# Fitting a minibinder to a type I restriction endonuclease

The binder covers a surface made mostly of loops on a type I restriction endonuclease from *Merdimmobilis hominis*. Positively charged arginines and lysines share this patch with polar residues, valines and a phenylalanine.

Target: MFGDFKTNPKNLPIVPISSLFEVGSSKRVFQKDWLSEGIPFYRAREIVKLAEQGYVDNELFISQAMYDEYSQKYGTPVPGDIMVTGVGTLGICYLVREGDRFYYKDGNTLCFHNRGEINSRFVLECYKMPFIREQIDAKAGGTTVGTYTIDTANKTLIFNPPRAQQDEFVAFVEQSDKSKFVVSNRNLSG

Starting binder, 65 residues: PVNLFAVLIEHYKRLGGDPAEAEEVVRQFMRDQGIDLAKLPDDPMDVLENLADFEEFVEERRRRR

The two are predicted to dock like this:
């Protein structure tokens, strides 16, 4: 695959996340504006569920009016962006899909906006690997609440192999996922 | 039971905050968020998220001084 990150025996480029993504957060939505219906409002816990199972039974929402104002003024996540958890279970990634329509909690969930030079799915898979997990865990210690902040995320180092190698890896992973789905459907029909 | 108000006061002190102003700082944070003092969240994940938000609030407050 890509080899040990610390020794980098294949001499792959290693770059900070900030060179590949614009890392940001949302316009703050205060708890008094949380609703029981409306536009889905994701916290880190919702992102974890989305990453695990592809859907979430959302409990928090914001008004259509607030969503329209904030999306126009500050933007919202778009397909190809990666939502990354910054509190609780750190560094869990959700790749924004076509048709996703949501807002998200400031500071506790990050949005990685792809600058166009790396495959977002490749980055998502890297965030499951020890070389990324270890960097996230090392920064979470100390006297503060363990968080994964914009500043820390920007400094996170990642392999940046040629795009073709990234795409080949992603195609392999996606093919493996497809094979698992076929096996599961056979078991369910049984 | 977890008391968010007490947790935030102790955390303010741990961050190097002046104990004399801890209650005022925490109450200001809660007013800004719209947190009802009569019904404080006690779920561990809610407490953790408010702790993280509070740290940011304290940091912002210090940068303005």
């Amino acid at each position: 695959m890509f080899g040990d990150f610390k020794t980098n025996p294949k001499n792959l480029p290693i770059v900070p996340i900030s060179s590949l993504f614009e890392v940001g957060s949302s316009k703050r939505v205060f708890q008094k504006d949380w609703l029981s219906e409306g536009i889905p409002f994701y916290r880190a816990r919702e992102i974890v569920k989305l990453a695990e199972q592809g859907y979430v039974d959302n409990e928090l929402f914001i008004s259509q009016a607030m969503y329209d104002e904030y999306s126009q003024k500050y933007g919202t996540p778009v397909p190809g962006d990666i939502m990354v958890t910054g509190v609780g279970t750190l560094g869990i990634c959700y790749l924004v899909r076509e048709g996703d329509r949501f807002y998200y909690k400031d500071g506790n969930t990050l949005c990685f906006h792809n600058r166009g030079e790396i495959n977002s799915r490749f980055v998502l898979e890297c965030y499951k690997m020890p070389f990324i997990r270890e960097q996230i865990d090392a920064k979470a210690g100390g006297t503060t609440v363990g968080t994964y902040t914009i500043d820390t995320a920007n400094k996170t180092l990642i392999f940046n192999p040629p795009r073709a190698q990234q795409d080949e890896f992603v195609a392999f992973v996606e093919q493996s996922d497809k094979s698992k789905f076929v096996v599961s459907n056979r078991n369910l029909s049984g | 039971p977890v008391n968010l108000f007490a947790v935030l006061i102790e955390h303010y002190k741990r961050l190097g905050g002046d104990p004399a102003e801890a209650e005022e700082v925490v109450r200001q944070f809660m007013r800004d968020q719209g947190i009802d003092l009569a019904k404080l969240p006690d779920d561990p994940m809610d407490v953790l998220e408010n702790l993280a938000d509070f740290e940011e609030f304290v940091e912002e407050r210090r940068r303005r001084r």

The binder's third helix presents acidic side chains to target R28, R43, R45 and K105, and rests against target V87, G88, T144 and V145. Its second helix and the following loop meet target Q31 and K32. All structures and binding effects here are computed rather than measured, and may be mistaken.

## Round 1

M45E+L48S+L51W+E55L changes helix 3. Binder M45 rests against target R45, V87 and G88, L48 against V87, and L51 grazes V145. Binder E55 lies against target T144 and V145, hydrogen-bonding to the latter's backbone.

Placed in the starting design, these changes shift predicted binding very unfavorably. No reliable bound arrangement emerges. Lost nonpolar packing and a lost hydrogen bond are both plausible causes. The starting design stays.

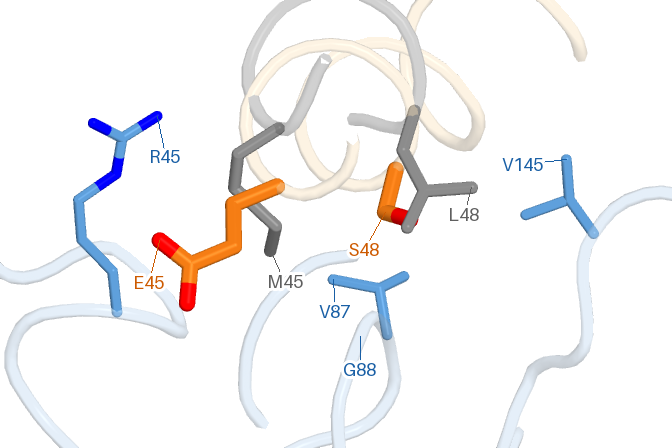
M45E and L48S near target R45, V87, G88 and V145, with old side chains gray, new ones orange and target residues blue. Throughout, dashed lines are the polar contacts of just the one model drawn; the description keeps to bonds found in a majority of the models.

## Round 2

D32E lengthens an acidic side chain in helix 2 that only brushes target F30.

So, the variant versus the starting design: the variant is predicted to bind tighter. Binder E32 now lies against target F30, probably because its extra methylene reaches the ring. This becomes the best design so far.

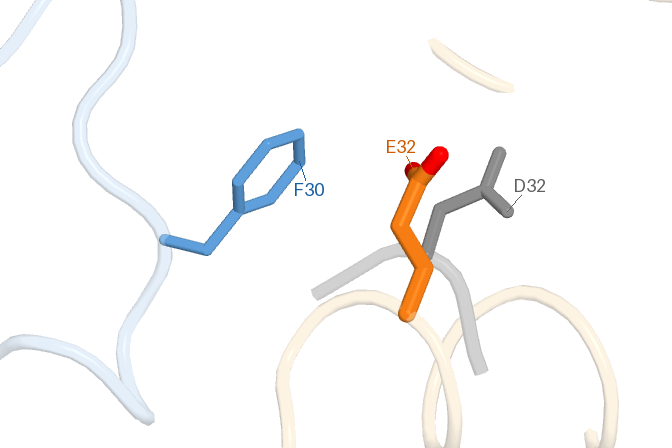
D32E beside target F30.

## Round 3

L15M+M45R+D53G spans helices 1 and 3. Binder L15 grazes target T144, M45 touches target G88, and D53 forms a salt bridge with target K105 near the like-charged D106.

Summary for this combination: a large predicted setback, and it is dropped. The binder cannot be placed with confidence. Glycine removes an acid and tends to destabilize helices, while arginine adds positive charge near target R45; either could contribute.

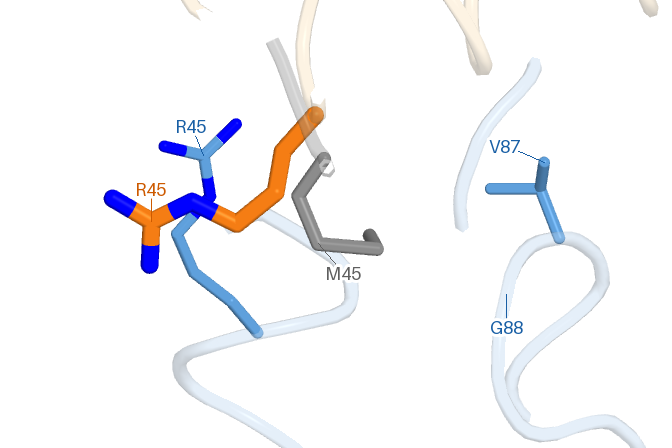
M45R near target R45, V87 and G88.

## Round 4

E49D shortens a helix 3 side chain that pairs with target R45 and rests against target N108.

E49D likely disfavors complex formation strongly, so glutamate stays. The aspartate only skims target R43, R45, V87 and N108. Binder M45 also loses its packing with target G88, and binder L48 with V145. Because charge is conserved, reach appears to be what is missing.

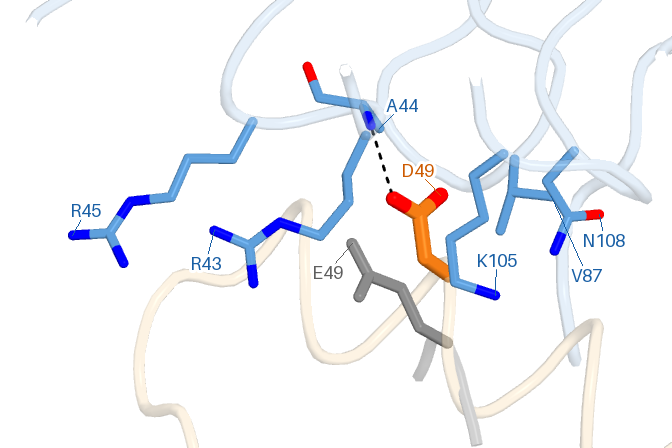
E49D among target R43, R45, V87, K105 and N108.

## Round 5

E32I+D43L+E49Q+D53V neutralizes several acids. Binder E32 contacts target F30. Binder D43, in the loop before helix 3, and E49 pair with target R45, while binder D53 pairs with K105.

The variant's engagement with the target likely fades sharply, and it is set aside. Its position is uncertain, though stripping negative charge opposite a basic surface is a reasonable explanation.

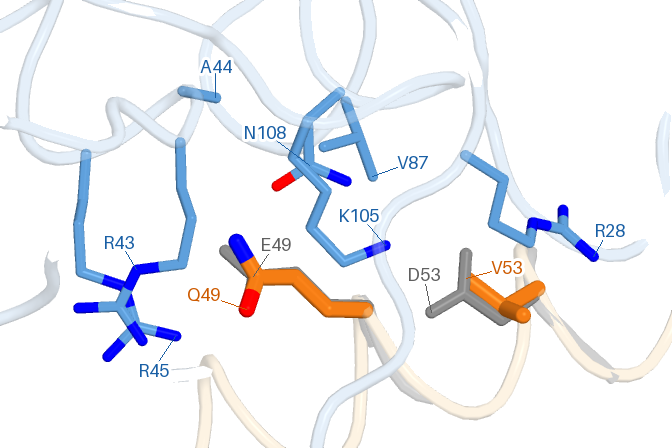
E49Q and D53V, laid onto the earlier design's pose, near target R43, R45, K105 and N108.

## Round 6

E32F+D46N+L48V+E56Q touches helices 2 and 3. Binder E32 meets target F30, D46 pairs with target R45, L48 sits against target V87 and V145, and E56 brushes target R28.

In the best design so far, these changes weaken modelled binding greatly and are not kept. Binder F32 still meets F30, N46 offers target R45 only a hydrogen bond, and V48 and Q56 make glancing contacts. Binder Q33 loses a hydrogen bond to target Q31's backbone, and E49 its packing against target N108. The missing salt bridge may matter, but its effect is not isolated.

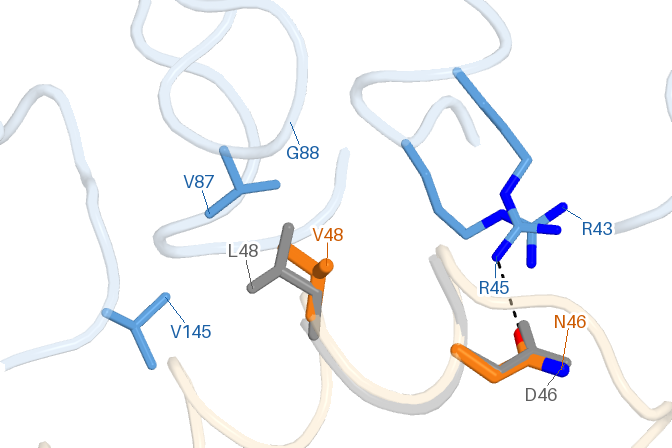
L48V and D46N near target R43, R45, V87, G88 and V145.

## Round 7

H11L+I35F+K39T+M45E comes next. Binder H11, in helix 1, touches target T144, and M45 touches target G88. In the binder's loop, I35 rests on target Q31 and K39 has no lasting contact.

So, this variant versus the best design so far: it is expected to bind far more weakly, and is discarded. Binder E45 gains a salt bridge with target R45 and L11 meets target V145, but F35 scarcely reaches target Q31, and binder Q33 loses a hydrogen bond there. Disruption around Q31 may outweigh the gains.

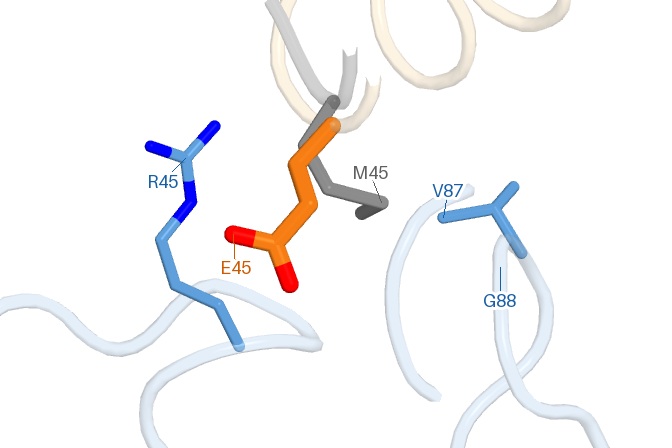
M45E near target R45, V87 and G88.

## Round 8

Q33S+D46E+L48Q+N50Q alters both contacting helices. Binder Q33 hydrogen-bonds with the backbone of target Q31 and K32, and binder N50 also bonds to Q31. Binder D46 pairs with target R45, and L48 contacts target V87 and V145.

Summary for these changes: a major computed setback, so none is retained. No dependable pose is found. Altered side-chain lengths around target Q31, or a polar group facing the valines, could be responsible.

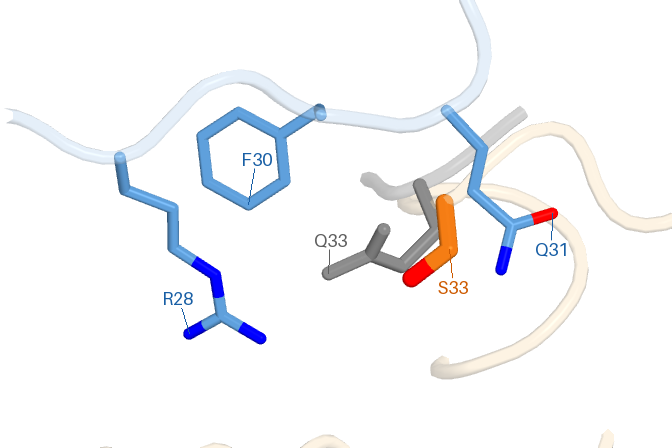
Q33S near target R28, F30 and Q31.

## Round 9

I35E puts an acid at the binder loop position that rests against target Q31.

I35E likely disfavors complex formation by a wide margin, and isoleucine stays. The model settles on no clear placement. Glutamate is costly to shield from water, so it probably cannot replace the branched hydrocarbon's packing.

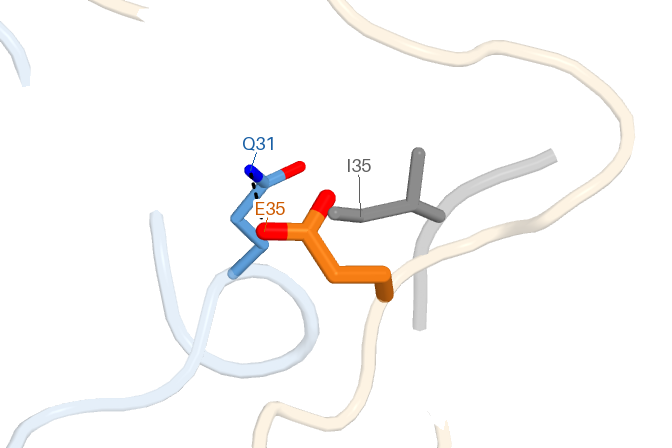
I35E beside target Q31.

## Round 10

In E32R+D43E+A52Q+D53E, the outgoing E32 contacts target F30 and A52, in helix 3, grazes target V145. Binder D43 and D53 pair with target R45 and K105, respectively.

This variant's engagement with the target likely falls steeply, and it is not adopted. Without a trustworthy pose the cause stays open: charge reversal, crowding at position 52 and overlong acids are all candidates.

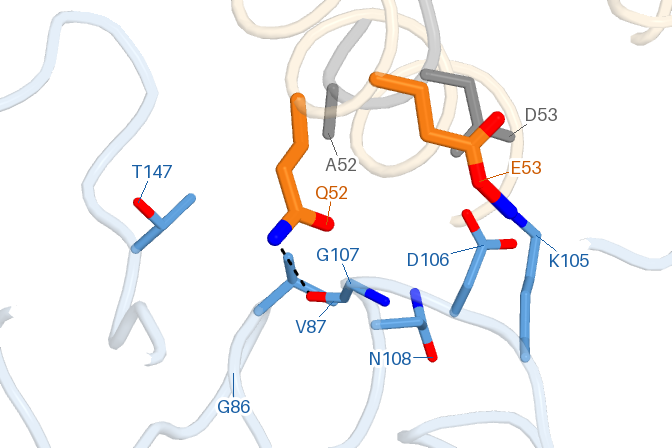
D53E and A52Q near target V87, K105, D106 and N108.

## Round 11

Q33F+D46I+E49K+E55F replaces polar contacts across the interface. Binder Q33 bonds to the backbone of target Q31 and K32, D46 and E49 pair with target R45, and E55 bonds to target V145's backbone.

Added to the best design so far, the set shifts predicted binding very unfavorably and is rejected. New contacts cannot be assigned reliably. Removing acids and putting lysine near target R45 plausibly turns attraction into repulsion.

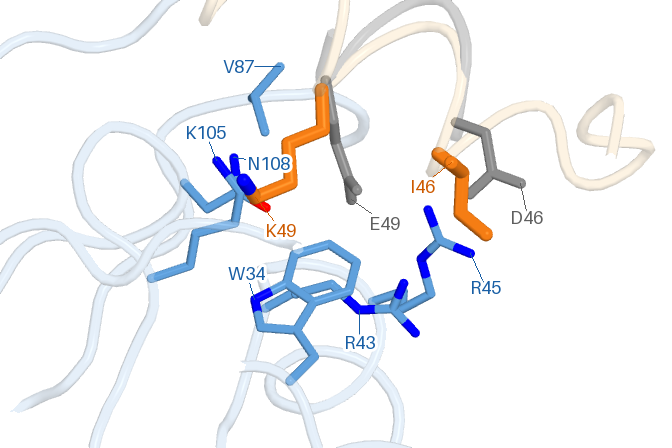
E49K and D46I, laid onto the earlier design's pose, near target R43, R45, K105 and N108.

## Round 12

Q33F now appears alone, replacing the glutamine that lies against target Q31 and hydrogen-bonds to its backbone.

So, Q33F versus the best design so far: the variant is predicted to bind much more weakly, and glutamine stays. The ring settles against target R28 and F30, but of this position's hydrogen bonds only the backbone pairing with Q31 survives. Binder E32 also loses its packing with F30. The aromatic contacts apparently fail to repay what they displace.

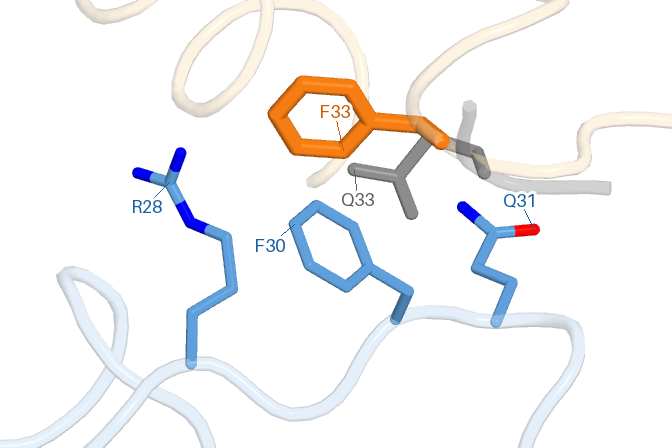
Q33F near target R28, F30 and Q31.

## Round 13

E49Q+L51I+E56I lies within helix 3. Binder E49 engages target R45 and N108, L51 rests on target V145, and E56 skims target R28.

Summary for this set: a large predicted setback, not carried forward. Binder I51 keeps the V145 contact and I56 remains peripheral, while Q49 lies against target R43 without a salt bridge. Together with E49D, this suggests that position 49 needs both charge and length, although the accompanying changes may contribute.

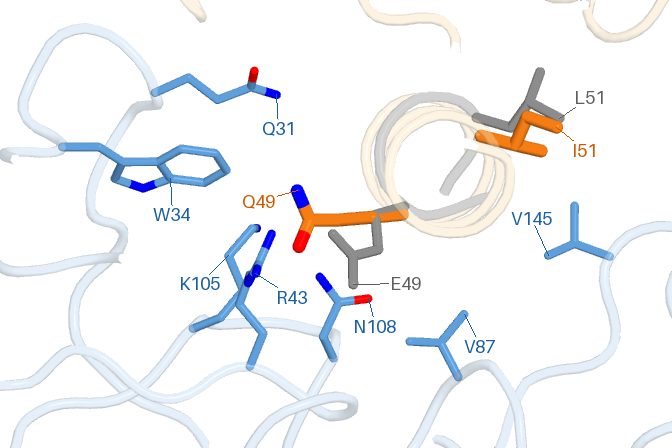
E49Q and L51I near target R43, V87, N108 and V145.

## Round 14

Q33E+A38N+L40K+L48I revisits binder Q33, bonded to target Q31 and K32, and L48, against target V87 and V145. Binder loop residues A38 and L40 have no persistent target contact.

The combination likely favors complex formation, and becomes the best design so far. Binder E33 keeps the hydrogen bonds and adds a salt bridge with target R28. Binder N38 and K40 stay unengaged, I48 only grazes target G88 and V145, and binder A52 now rests on V145. Adding charge while keeping glutamine's shape is a plausible explanation, but Q33E is not tested alone.

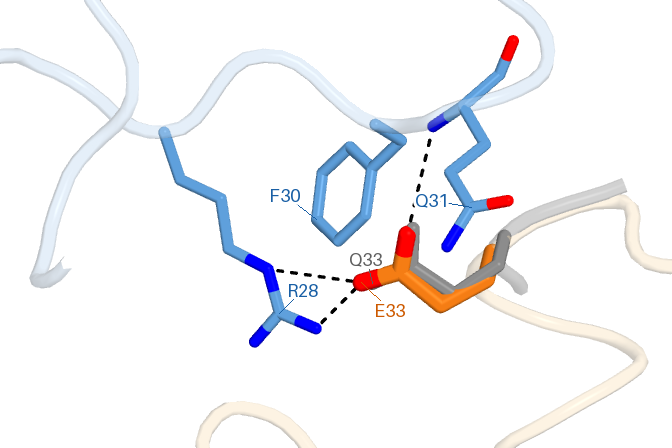
Q33E near target R28, F30 and Q31.

## Round 15

P41L+R61W+R65Q changes the binder's loop before helix 3, that helix itself and the tail. None of the old residues holds a target contact.

The variant's engagement with the target likely intensifies, and the changes are kept. The new residues make no lasting contact either. Binder D53 no longer sits close to target D106, which may ease repulsion, but direct contacts do not explain the gain.

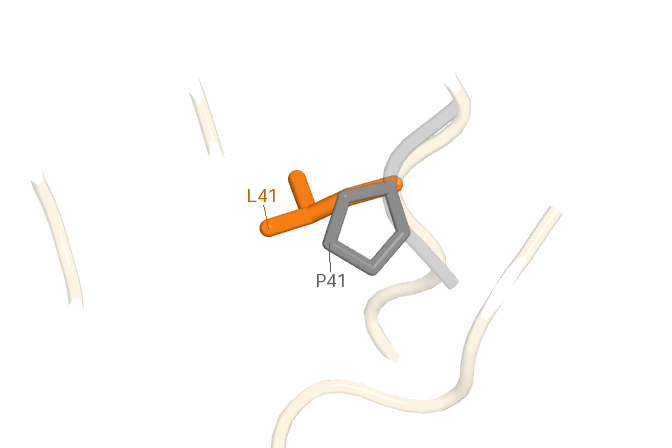
Close-up of P41L, with no target residue near enough to be drawn.

## The final design

The overall best carries D32E+Q33E+A38N+L40K+P41L+L48I+R61W+R65Q. It is predicted to bind far better than the start, with a confidently modelled interface.

Final binder: PVNLFAVLIEHYKRLGGDPAEAEEVVRQFMREEGIDLNKKLDDPMDVIENLADFEEFVEEWRRRQ

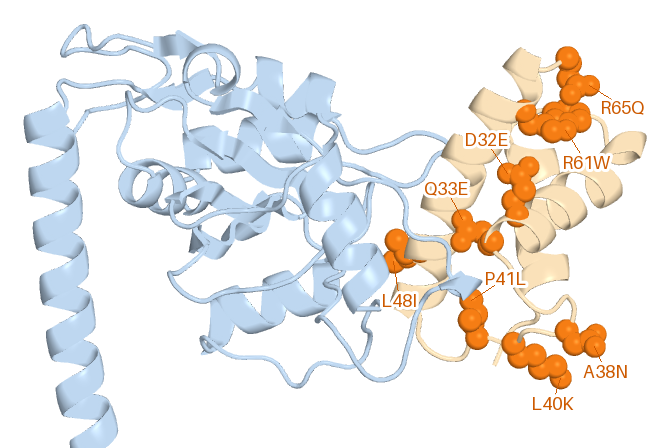
The final complex, with the target pale blue, the binder pale orange and side chains that differ from the start as orange spheres.

## What this target wants

The predictions favor acids that reach the target's basic residues. The clearest case is glutamate at binder position 49, paired with target R45. Binder D43 and D46 join that cluster, D53 meets target K105, and E33 meets target R28 while bonding to the backbone of Q31 and K32, though support for these acids comes from combined changes.

For packing, the predictions favor binder E32 over aspartate against target F30, and isoleucine at binder position 35 against target Q31, where binder N50 adds a hydrogen bond. Nonpolar binder M45 covers target G88, while binder L51, A52 and the hydrogen-bonding E55 surround target V145.

They argue against shortening E49, neutralizing or reversing the central acids, putting an acid at position 35, or trading position 33's hydrogen bonds for an aromatic ring. Binder positions outside the interface also merit testing, since changes there can improve predicted binding.